A tryptophan in a loop of the target, a MepB family protein, lies among the lysines, polar residues and hydrophobic side chains that make up the site considered here. The binder is a helical miniprotein of 67 residues. Nothing here has been measured: both the structures and the effects on binding are computational predictions.

Target sequence: MTNSDVTKYKSLSLFKKTFPYIPNEAIEIEIWNTEYEAMNLYMNGKYYKSRLAKKTPKKAGYFVAIWHKNPENKNVPFKYEESPDILVINVIDNNHKGQFKFPKDMLRNKGIVQSQNYKGKMALRVYPDWEQQLNKTALATQKWQSKYFEDLSDDD

Starting binder sequence: QSDEEDREYIFEAAKKYLKRQARAKGLNSRAEDRAFDFLLELLDDGDENLQDVLDALSQFINKLAAQ

This is the structural model for those sequences.
């Protein structure tokens, strides 16, 4: 996929609020999870993996796939060794916009990526601070995720 | 925990079902991955039993195959 194709990614607009200039060579479009604007960004000596989460109509929060294919063409979690320095989950829902920035150690400690202690996950649900009236489980998830969330909503 | 073991069983059984149905219905790789994401979304709820998961997955796969 060319860099002209990546300019259609809505989530790139959120990165540009923090990084006003992102050179084309810093961006690598992933071949899987393309429905979630899957891309890698290599900026300022850090490896970012980015996804745009989707609103699901029957459940609070936003859903995102984070699997890849192994050499046997099976959908599997990322290994800790392959995980980014930061996994960015973008949310864009009308005027509500934001980014979860999950550091590599947290990805291991929460079992999101495969490590000695965990099998890893193939999907996540994220709850931005603007989500209200959550059930007990979702509220607990929102509480720990909030530490990694930056609200980037447009006020005007 | 026994709830987590039940969910792992449901996930593994549903994956096998998905693979067989995708092959039987002639889904391409992208459509099969869309069905896989749908399965992940179903199991994210945490309250589905195996039969309900398979029924929903079957309906979704049939919709994909008709496209």
């Amino acid at each position: 996929m060319t860099n002209s194709d990546v300019t259609k990614y809505k989530s790139l607009s959120l990165f540009k609020k923090t990084f006003p200039y992102i050179p084309n060579e810093a961006i690598e479009i992933e071949i899987w999870n393309t429905e979630y604007e899957a891309m890698n960004l290599y900026m300022n000596g850090k490896y970012y993996k980015s996804r745009l989460a989707k609103k699901t109509p029957k459940k609070a929060g936003y859903f995102v796939a984070i699997w890849h294919k192994n050499p046997e063409n099976k959908n599997v979690p990322f290994k800790y060794e392959e995980s980014p320095d930061i996994l960015v989950i973008n949310v864009i829902d009308n005027n509500h916009k934001g980014q979860f920035k999950f550091p590599k150690d947290m990805l291991r400690n929460k079992g999101i990526v495969q490590s000695q202690n965990y099998k890893g996950k193939m999907a996540l649900r994220v709850y931005p601070d603007w989500e209200q009236q959550l059930n007990k489980t979702a509220l607990a998830t929102q509480k720990w995720q909030s530490k990694y969330f930056e609200d980037l909503s447009d006020d005007d | 925990q026994s709830d987590e073991e039940d969910r792992e069983y449901i996930f593994e059984a549903a994956k096998k079902y998905l693979k067989r149905q995708a092959r039987a219905k002639g889904l391409n790789s992208r459509a099969e991955d869309r069905a896989f994401d749908f399965l992940l979304e179903l199991l994210d709820d945490g309250d589905e039993n195996l039969q309900d998961v398979l029924d929903a997955l079957s309906q979704f796969i049939n919709k994909l195959a008709a496209q």

The binder's second helix supplies most of the starting interface. Its Asp33, Phe36 and Asp37 gather around the target's Trp67, while Leu40 rests on target Met122, Glu41 lies against target Thr56 and Phe63, and Asp44 pairs with target Lys59 and Arg125. From the first helix, Glu8 reaches target Lys119. All mutations are in the binder, and each mutant is built from and compared with the running best, initially the starting design.

E8Q+R34W+F36M is disfavored by the calculation. Gln8 gives up the salt bridge to target Lys119, and Trp34 replaces the one to target Glu35 with a hydrogen bond. Met36 only grazes target Asn75 and Met122 and leaves Trp67, suggesting that a flexible chain fills this space less well than the phenyl ring.

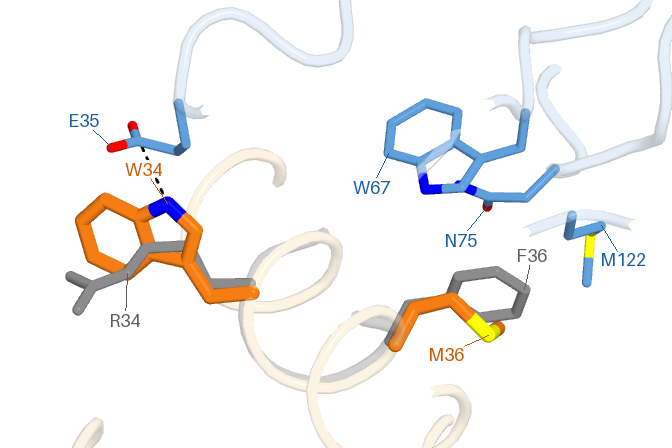
F36M and R34W near target Glu35, Trp67, Asn75 and Met122, with old side chains gray, new ones orange and target residues blue. Throughout, dashed lines are the polar contacts of just the one model drawn; the text follows the consensus of the predictions, so the two can differ.

R30Q+R34K+D37K is predicted to be severely damaging. The mutant cannot be placed reliably on the target, so its contacts are unknown. Lysine in place of the short Asp37 may be unable to preserve the hydrogen bond to target Trp67, since it cannot accept one.

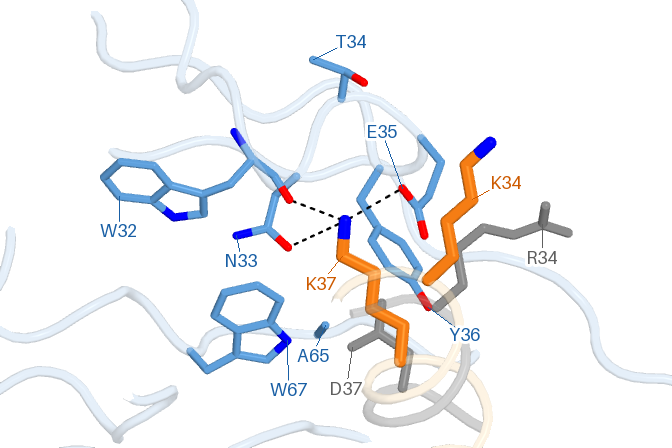
D37K and R34K with target Asn33, Glu35, Tyr36 and Trp67.

D33M+D44S+D45Q is strongly disfavored, and no dependable binding mode emerges. It removes the carboxylates that paired with target Lys69 (Asp33) and with target Lys59 and Arg125 (Asp44), plausibly weakening both ends of the helix's footprint at once.

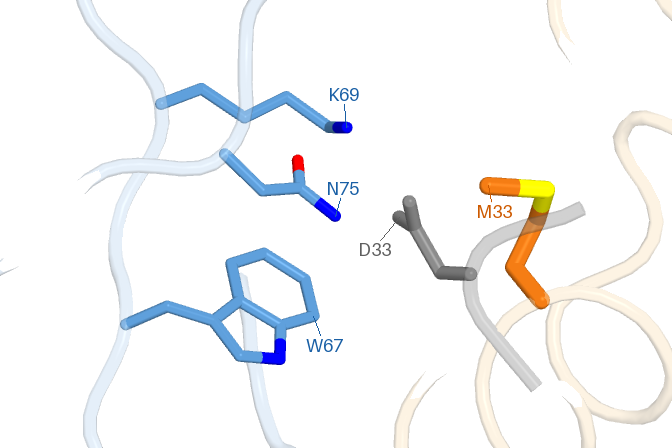
D33M, laid onto the earlier design's pose, with target Trp67, Lys69 and Asn75.

For E8K+R30A+D44K, the predicted effect is strongly negative, and the complex is too uncertain to interpret. Glu8 and Asp44 both faced basic target residues, so reversing their charges could turn attraction into repulsion, particularly beside target Lys59 and Arg125.

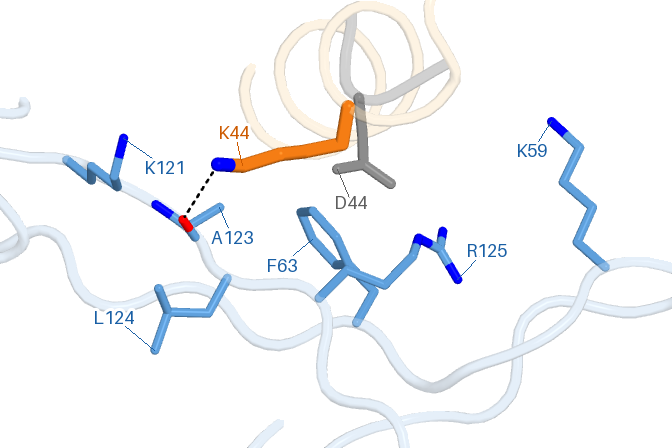
D44K with target Lys59, Phe63 and Arg125.

E8Q+E41W+D44W is predicted to destabilize the complex. Trp41 keeps the contacts with target Thr56 and Phe63, and Trp44 lies against target Leu124 and Arg125, but the salt bridges of binder positions 8 and 44 disappear. The added aromatic surface apparently does not compensate.

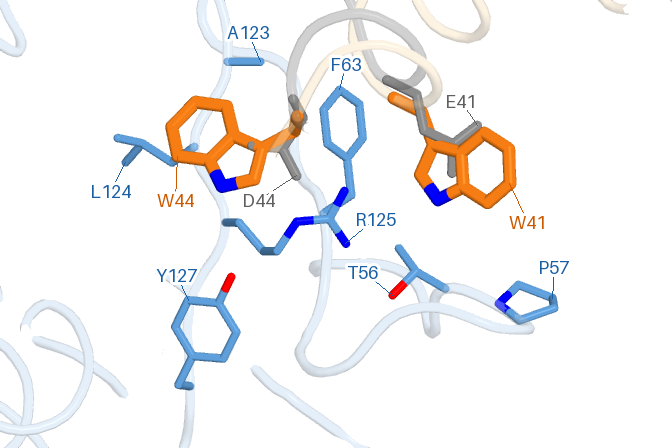
E41W and D44W with target Thr56, Phe63, Leu124 and Arg125.

E8R+E41L+D45E is predicted to be tolerated, with no clear gain, and is not retained. Arg8 puts a like charge near target Lys119, Leu41 still covers target Thr56 and Phe63, and Glu45 reaches target Lys58 and hydrogen-bonds to Thr56. Gains and losses may cancel, but neither acid 8 nor acid 41 appears indispensable.

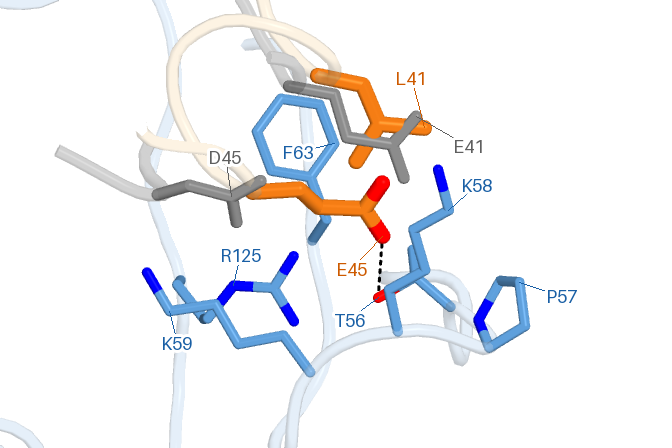
E41L and D45E with target Thr56, Lys58 and Phe63.

The calculation strongly disfavors R30K+D33I+F36Y and yields no trustworthy arrangement of the two chains. Isoleucine cannot reproduce the bonds from Asp33 to target Lys69 and Asn75, and Tyr36 adds a hydroxyl to a ring that sat against target Trp67 and Met122. Either could contribute.

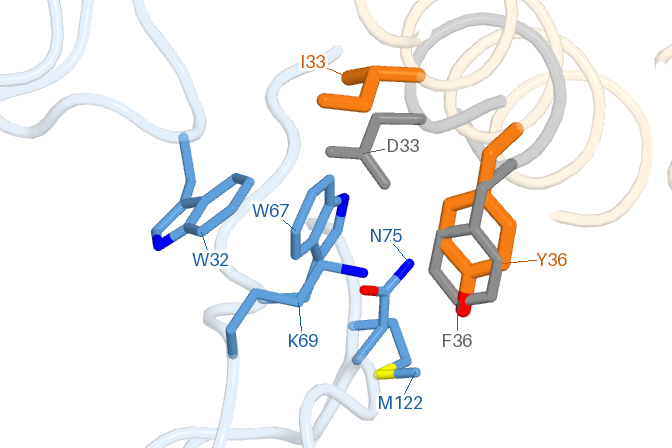
F36Y and D33I with target Trp67, Lys69, Asn75 and Met122.

Q1H+D6E+D37N is favored by the calculation and becomes the running best. Binder positions 1 and 6 make no lasting contact, which points to Asn37 without isolating it. Whereas Asp37 bonded only to target Trp67, Asn37 hydrogen-bonds to target Asn33, Glu35 and Trp67 and nestles against target Tyr36. An amide both donates and accepts hydrogen bonds, and it avoids placing a negative charge beside Glu35.

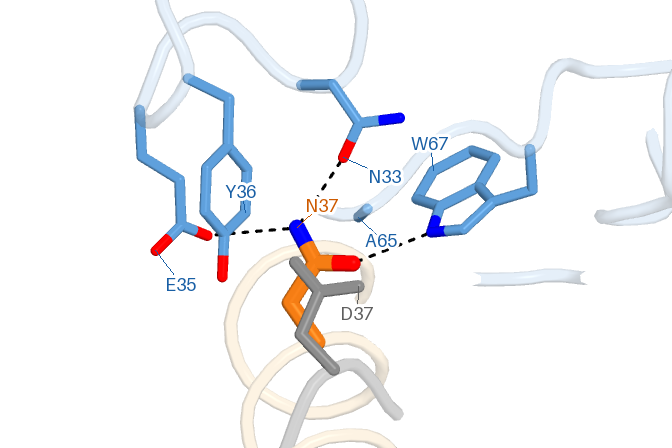
D37N with target Asn33, Glu35, Tyr36 and Trp67.

N37L+E41R+D45A is predicted to be highly damaging, leaving the binder's position unresolved. Leucine is close to asparagine in size but has no polar group to sustain its hydrogen bonds. Arg41 also puts a positive charge where Glu41, in the running best, pairs with target Lys54.

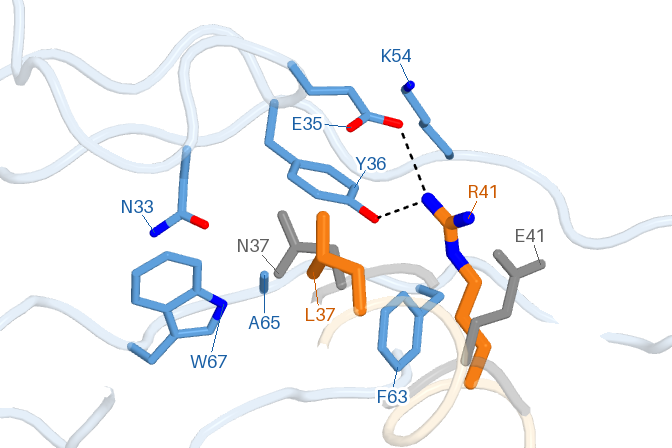
N37L and E41R with target Asn33, Glu35, Lys54, Phe63 and Trp67.

N28T+E41M+E48H is predicted to stabilize the complex and is carried forward as the running best. Met41 forfeits the salt bridge to target Lys54 but keeps a nonpolar chain against target Thr56 and Phe63. Thr28 stays clear of the target, and His48 just brushes target Lys58. The unchanged binder Asp45 now hydrogen-bonds to target Thr56 and the Lys58 backbone, while Asp44 loses its ion pair with target Lys59. This closer fit of Asp45 may underlie the gain, which cannot be assigned to one mutation.

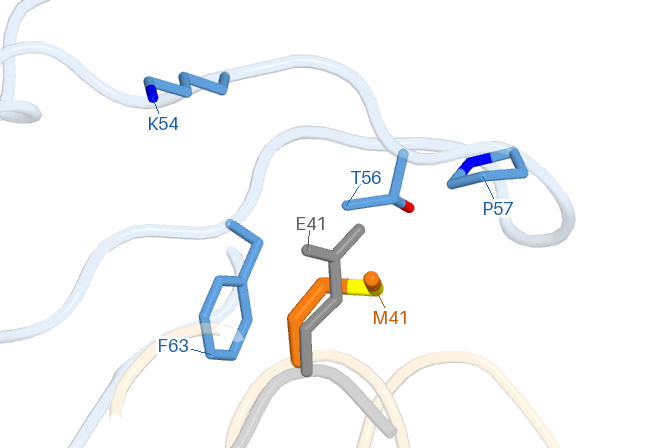
E41M with target Lys54, Thr56, Pro57 and Phe63.

N37Y+D44A+D45A has a large negative predicted effect and produces no credible model of the complex. Tyrosine is probably too bulky for the niche of Asn37, and the alanines remove both carboxylates that now pair with target Arg125.

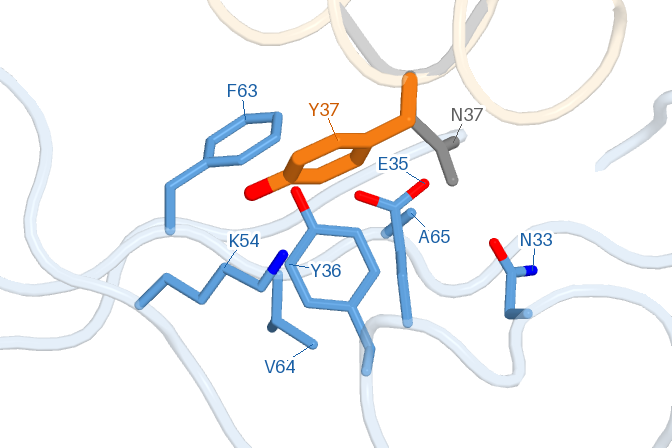
N37Y, laid onto the earlier design's pose, with target Asn33, Glu35, Tyr36 and Phe63.

R23K+A31Q+L43K is predicted to be neutral, and the running best stands. None of these positions engages the target before or after. Binder Met41 gains contact with target Pro57 and Glu8 loses its salt bridge to target Lys119, without evident net consequence.

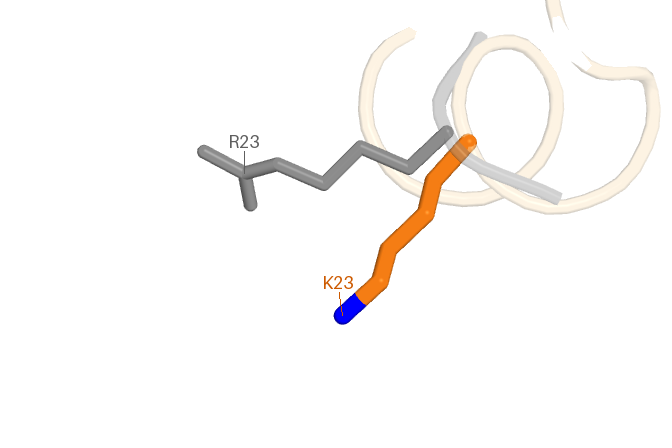
R23K, with no target residue close enough to be drawn.

D33Y+M41H+D45W is strongly disfavored by the calculation, which cannot settle on a bound pose. Large rings replace the aspartate that bonded to target Lys69 and Asn75 and the one fitted against the target's Thr56 to Lys59 loop. Lost charge pairing and crowding are both plausible causes.

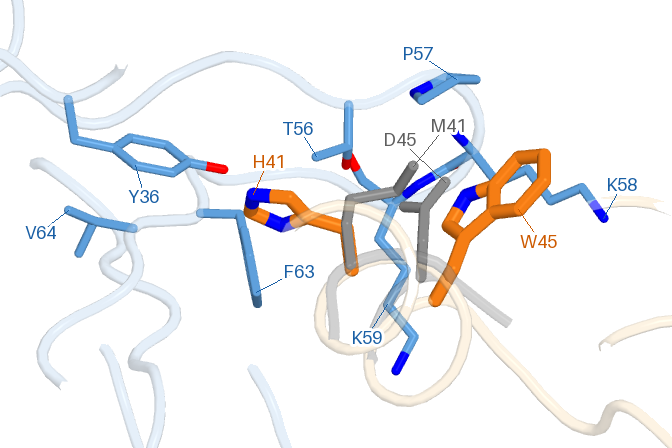
D45W and M41H, laid onto the earlier design's pose, with target Thr56, Lys58, Lys59 and Phe63.

R30K+D33A+L40F is predicted to destabilize the complex severely. Ala33 still touches target Trp67 but loses the bonds to Lys69 and Asn75, and Lys30 drops the hydrogen bond Arg30 made to target Thr34. Phe40 meets target Phe63 and Met122 as leucine did, so the missing polar contacts are the likelier explanation.

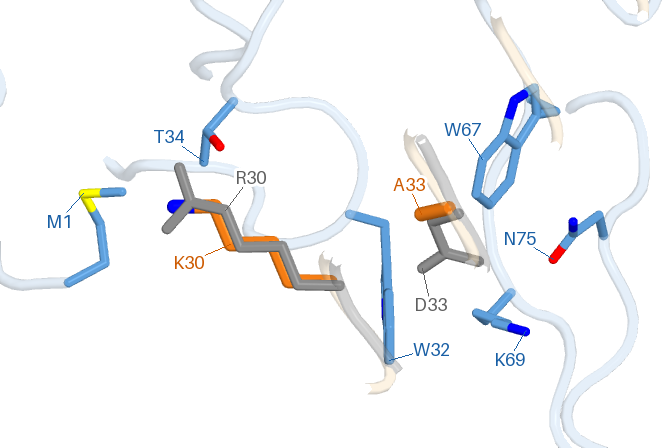
D33A and R30K with target Thr34, Trp67, Lys69 and Asn75.

For R34H+F36Y+D44Q, the predicted effect is strongly negative. His34 adds contact with target Glu35, but Tyr36 loses target Met122, and Gln44 trades the salt bridge to target Arg125 for a hydrogen bond while releasing the Lys59 backbone. Binder Asp33 also loses its bond to target Asn75, and Leu40 separates from target Phe63.

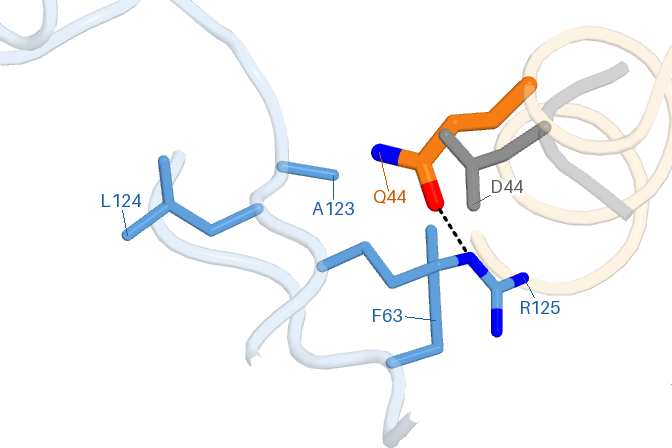
D44Q with target Phe63, Ala123, Leu124 and Arg125.

R30Y+F36Y+D44Q is disfavored by the calculation. Tyr30 gives up the hydrogen bond to target Thr34, and Tyr36 and Gln44 behave as in the preceding mutant. The shared losses implicate that pair of mutations, although the contacts do not clearly explain why the penalty is smaller here.

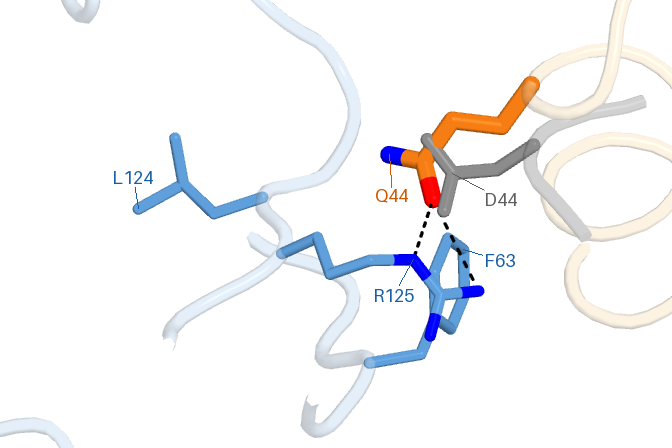
D44Q with target Phe63, Leu124 and Arg125.

R34L+F36Y+D44T is predicted to be damaging. Leu34 leans on target Glu35, and Thr44 keeps the backbone hydrogen bond to target Lys59 but cannot form an ion pair with Arg125. Once more Tyr36 lacks contact with target Met122 and binder Asp33 lets go of target Asn75, suggesting that the extra hydroxyl disturbs this cluster.

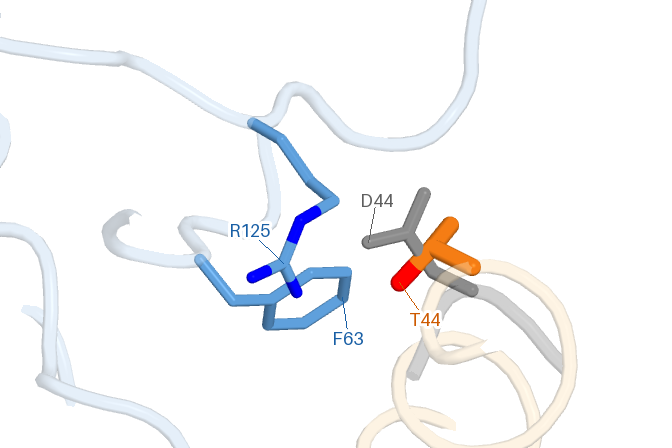
D44T with target Phe63 and Arg125.

The predicted effect of R34L+M41Y+D45N is negative. Leu34 again meets target Glu35, and Tyr41 preserves the contacts with target Thr56 and Phe63. Asn45, however, loses the hydrogen bonds to the target loop and the salt bridge to Arg125. Although binder Asp44 regains its pairing with target Lys59, an amide seems a poor substitute for an acid in this basic neighborhood.

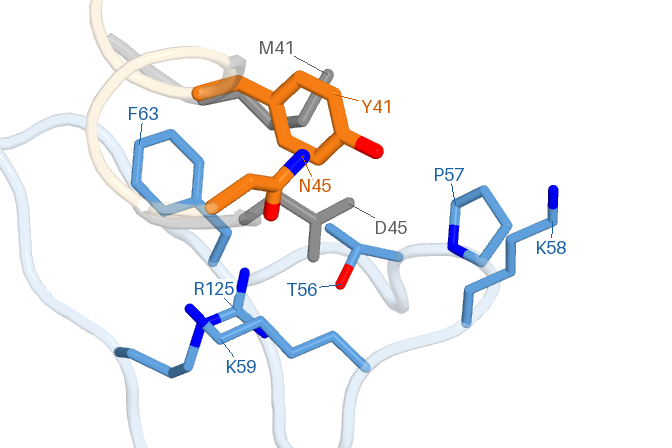
D45N and M41Y with target Thr56, Lys58, Lys59, Phe63 and Arg125.

The best design overall carries Q1H+D6E+D37N and N28T+E41M+E48H. The calculation favors it over the starting design by a large margin, and its interface is modelled with confidence.

Final binder sequence: HSDEEEREYIFEAAKKYLKRQARAKGLTSRAEDRAFNFLLMLLDDGDHNLQDVLDALSQFINKLAAQ

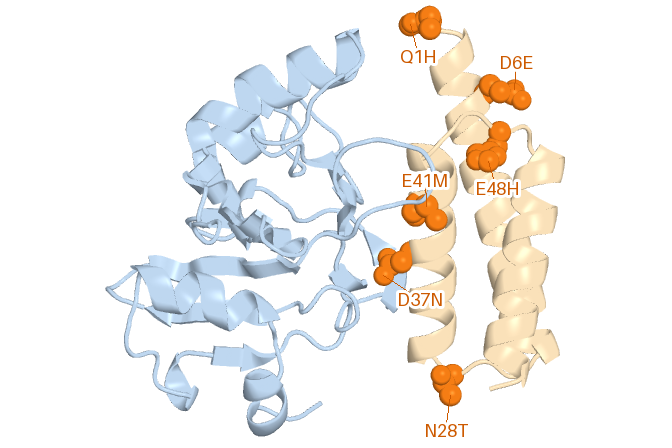
The final complex, with the target pale blue, the binder pale orange and side chains that differ from the start as orange spheres.

For this target, the predictions favor a helix with acids at both ends of its footprint and uncharged side chains between them. Binder Asp33 serves target Lys69 and Asn75, while Asp44 and Asp45 engage target Arg125 and the Thr56 to Lys59 loop. Glutamate at 45 appeared in a tolerated mutant, but every mutant that removed one of these charges was disfavored. Binder position 37 prefers a compact amide that can hydrogen-bond to target Asn33, Glu35 and Trp67.

The nonpolar contacts are best supplied by Phe36 against target Trp67 and Met122, Leu40 against target Phe63 and Met122, and methionine, or possibly leucine, at 41 against target Thr56 and Phe63. Binder Arg30 adds a hydrogen bond to target Thr34, whereas the Glu8 salt bridge appears dispensable. Because mutations came in groups, individual preferences remain inferences, but the predictions argue against tyrosine or methionine at 36, long, bulky or nonpolar residues at 37, and positive charges facing the target's basic loop and Arg125.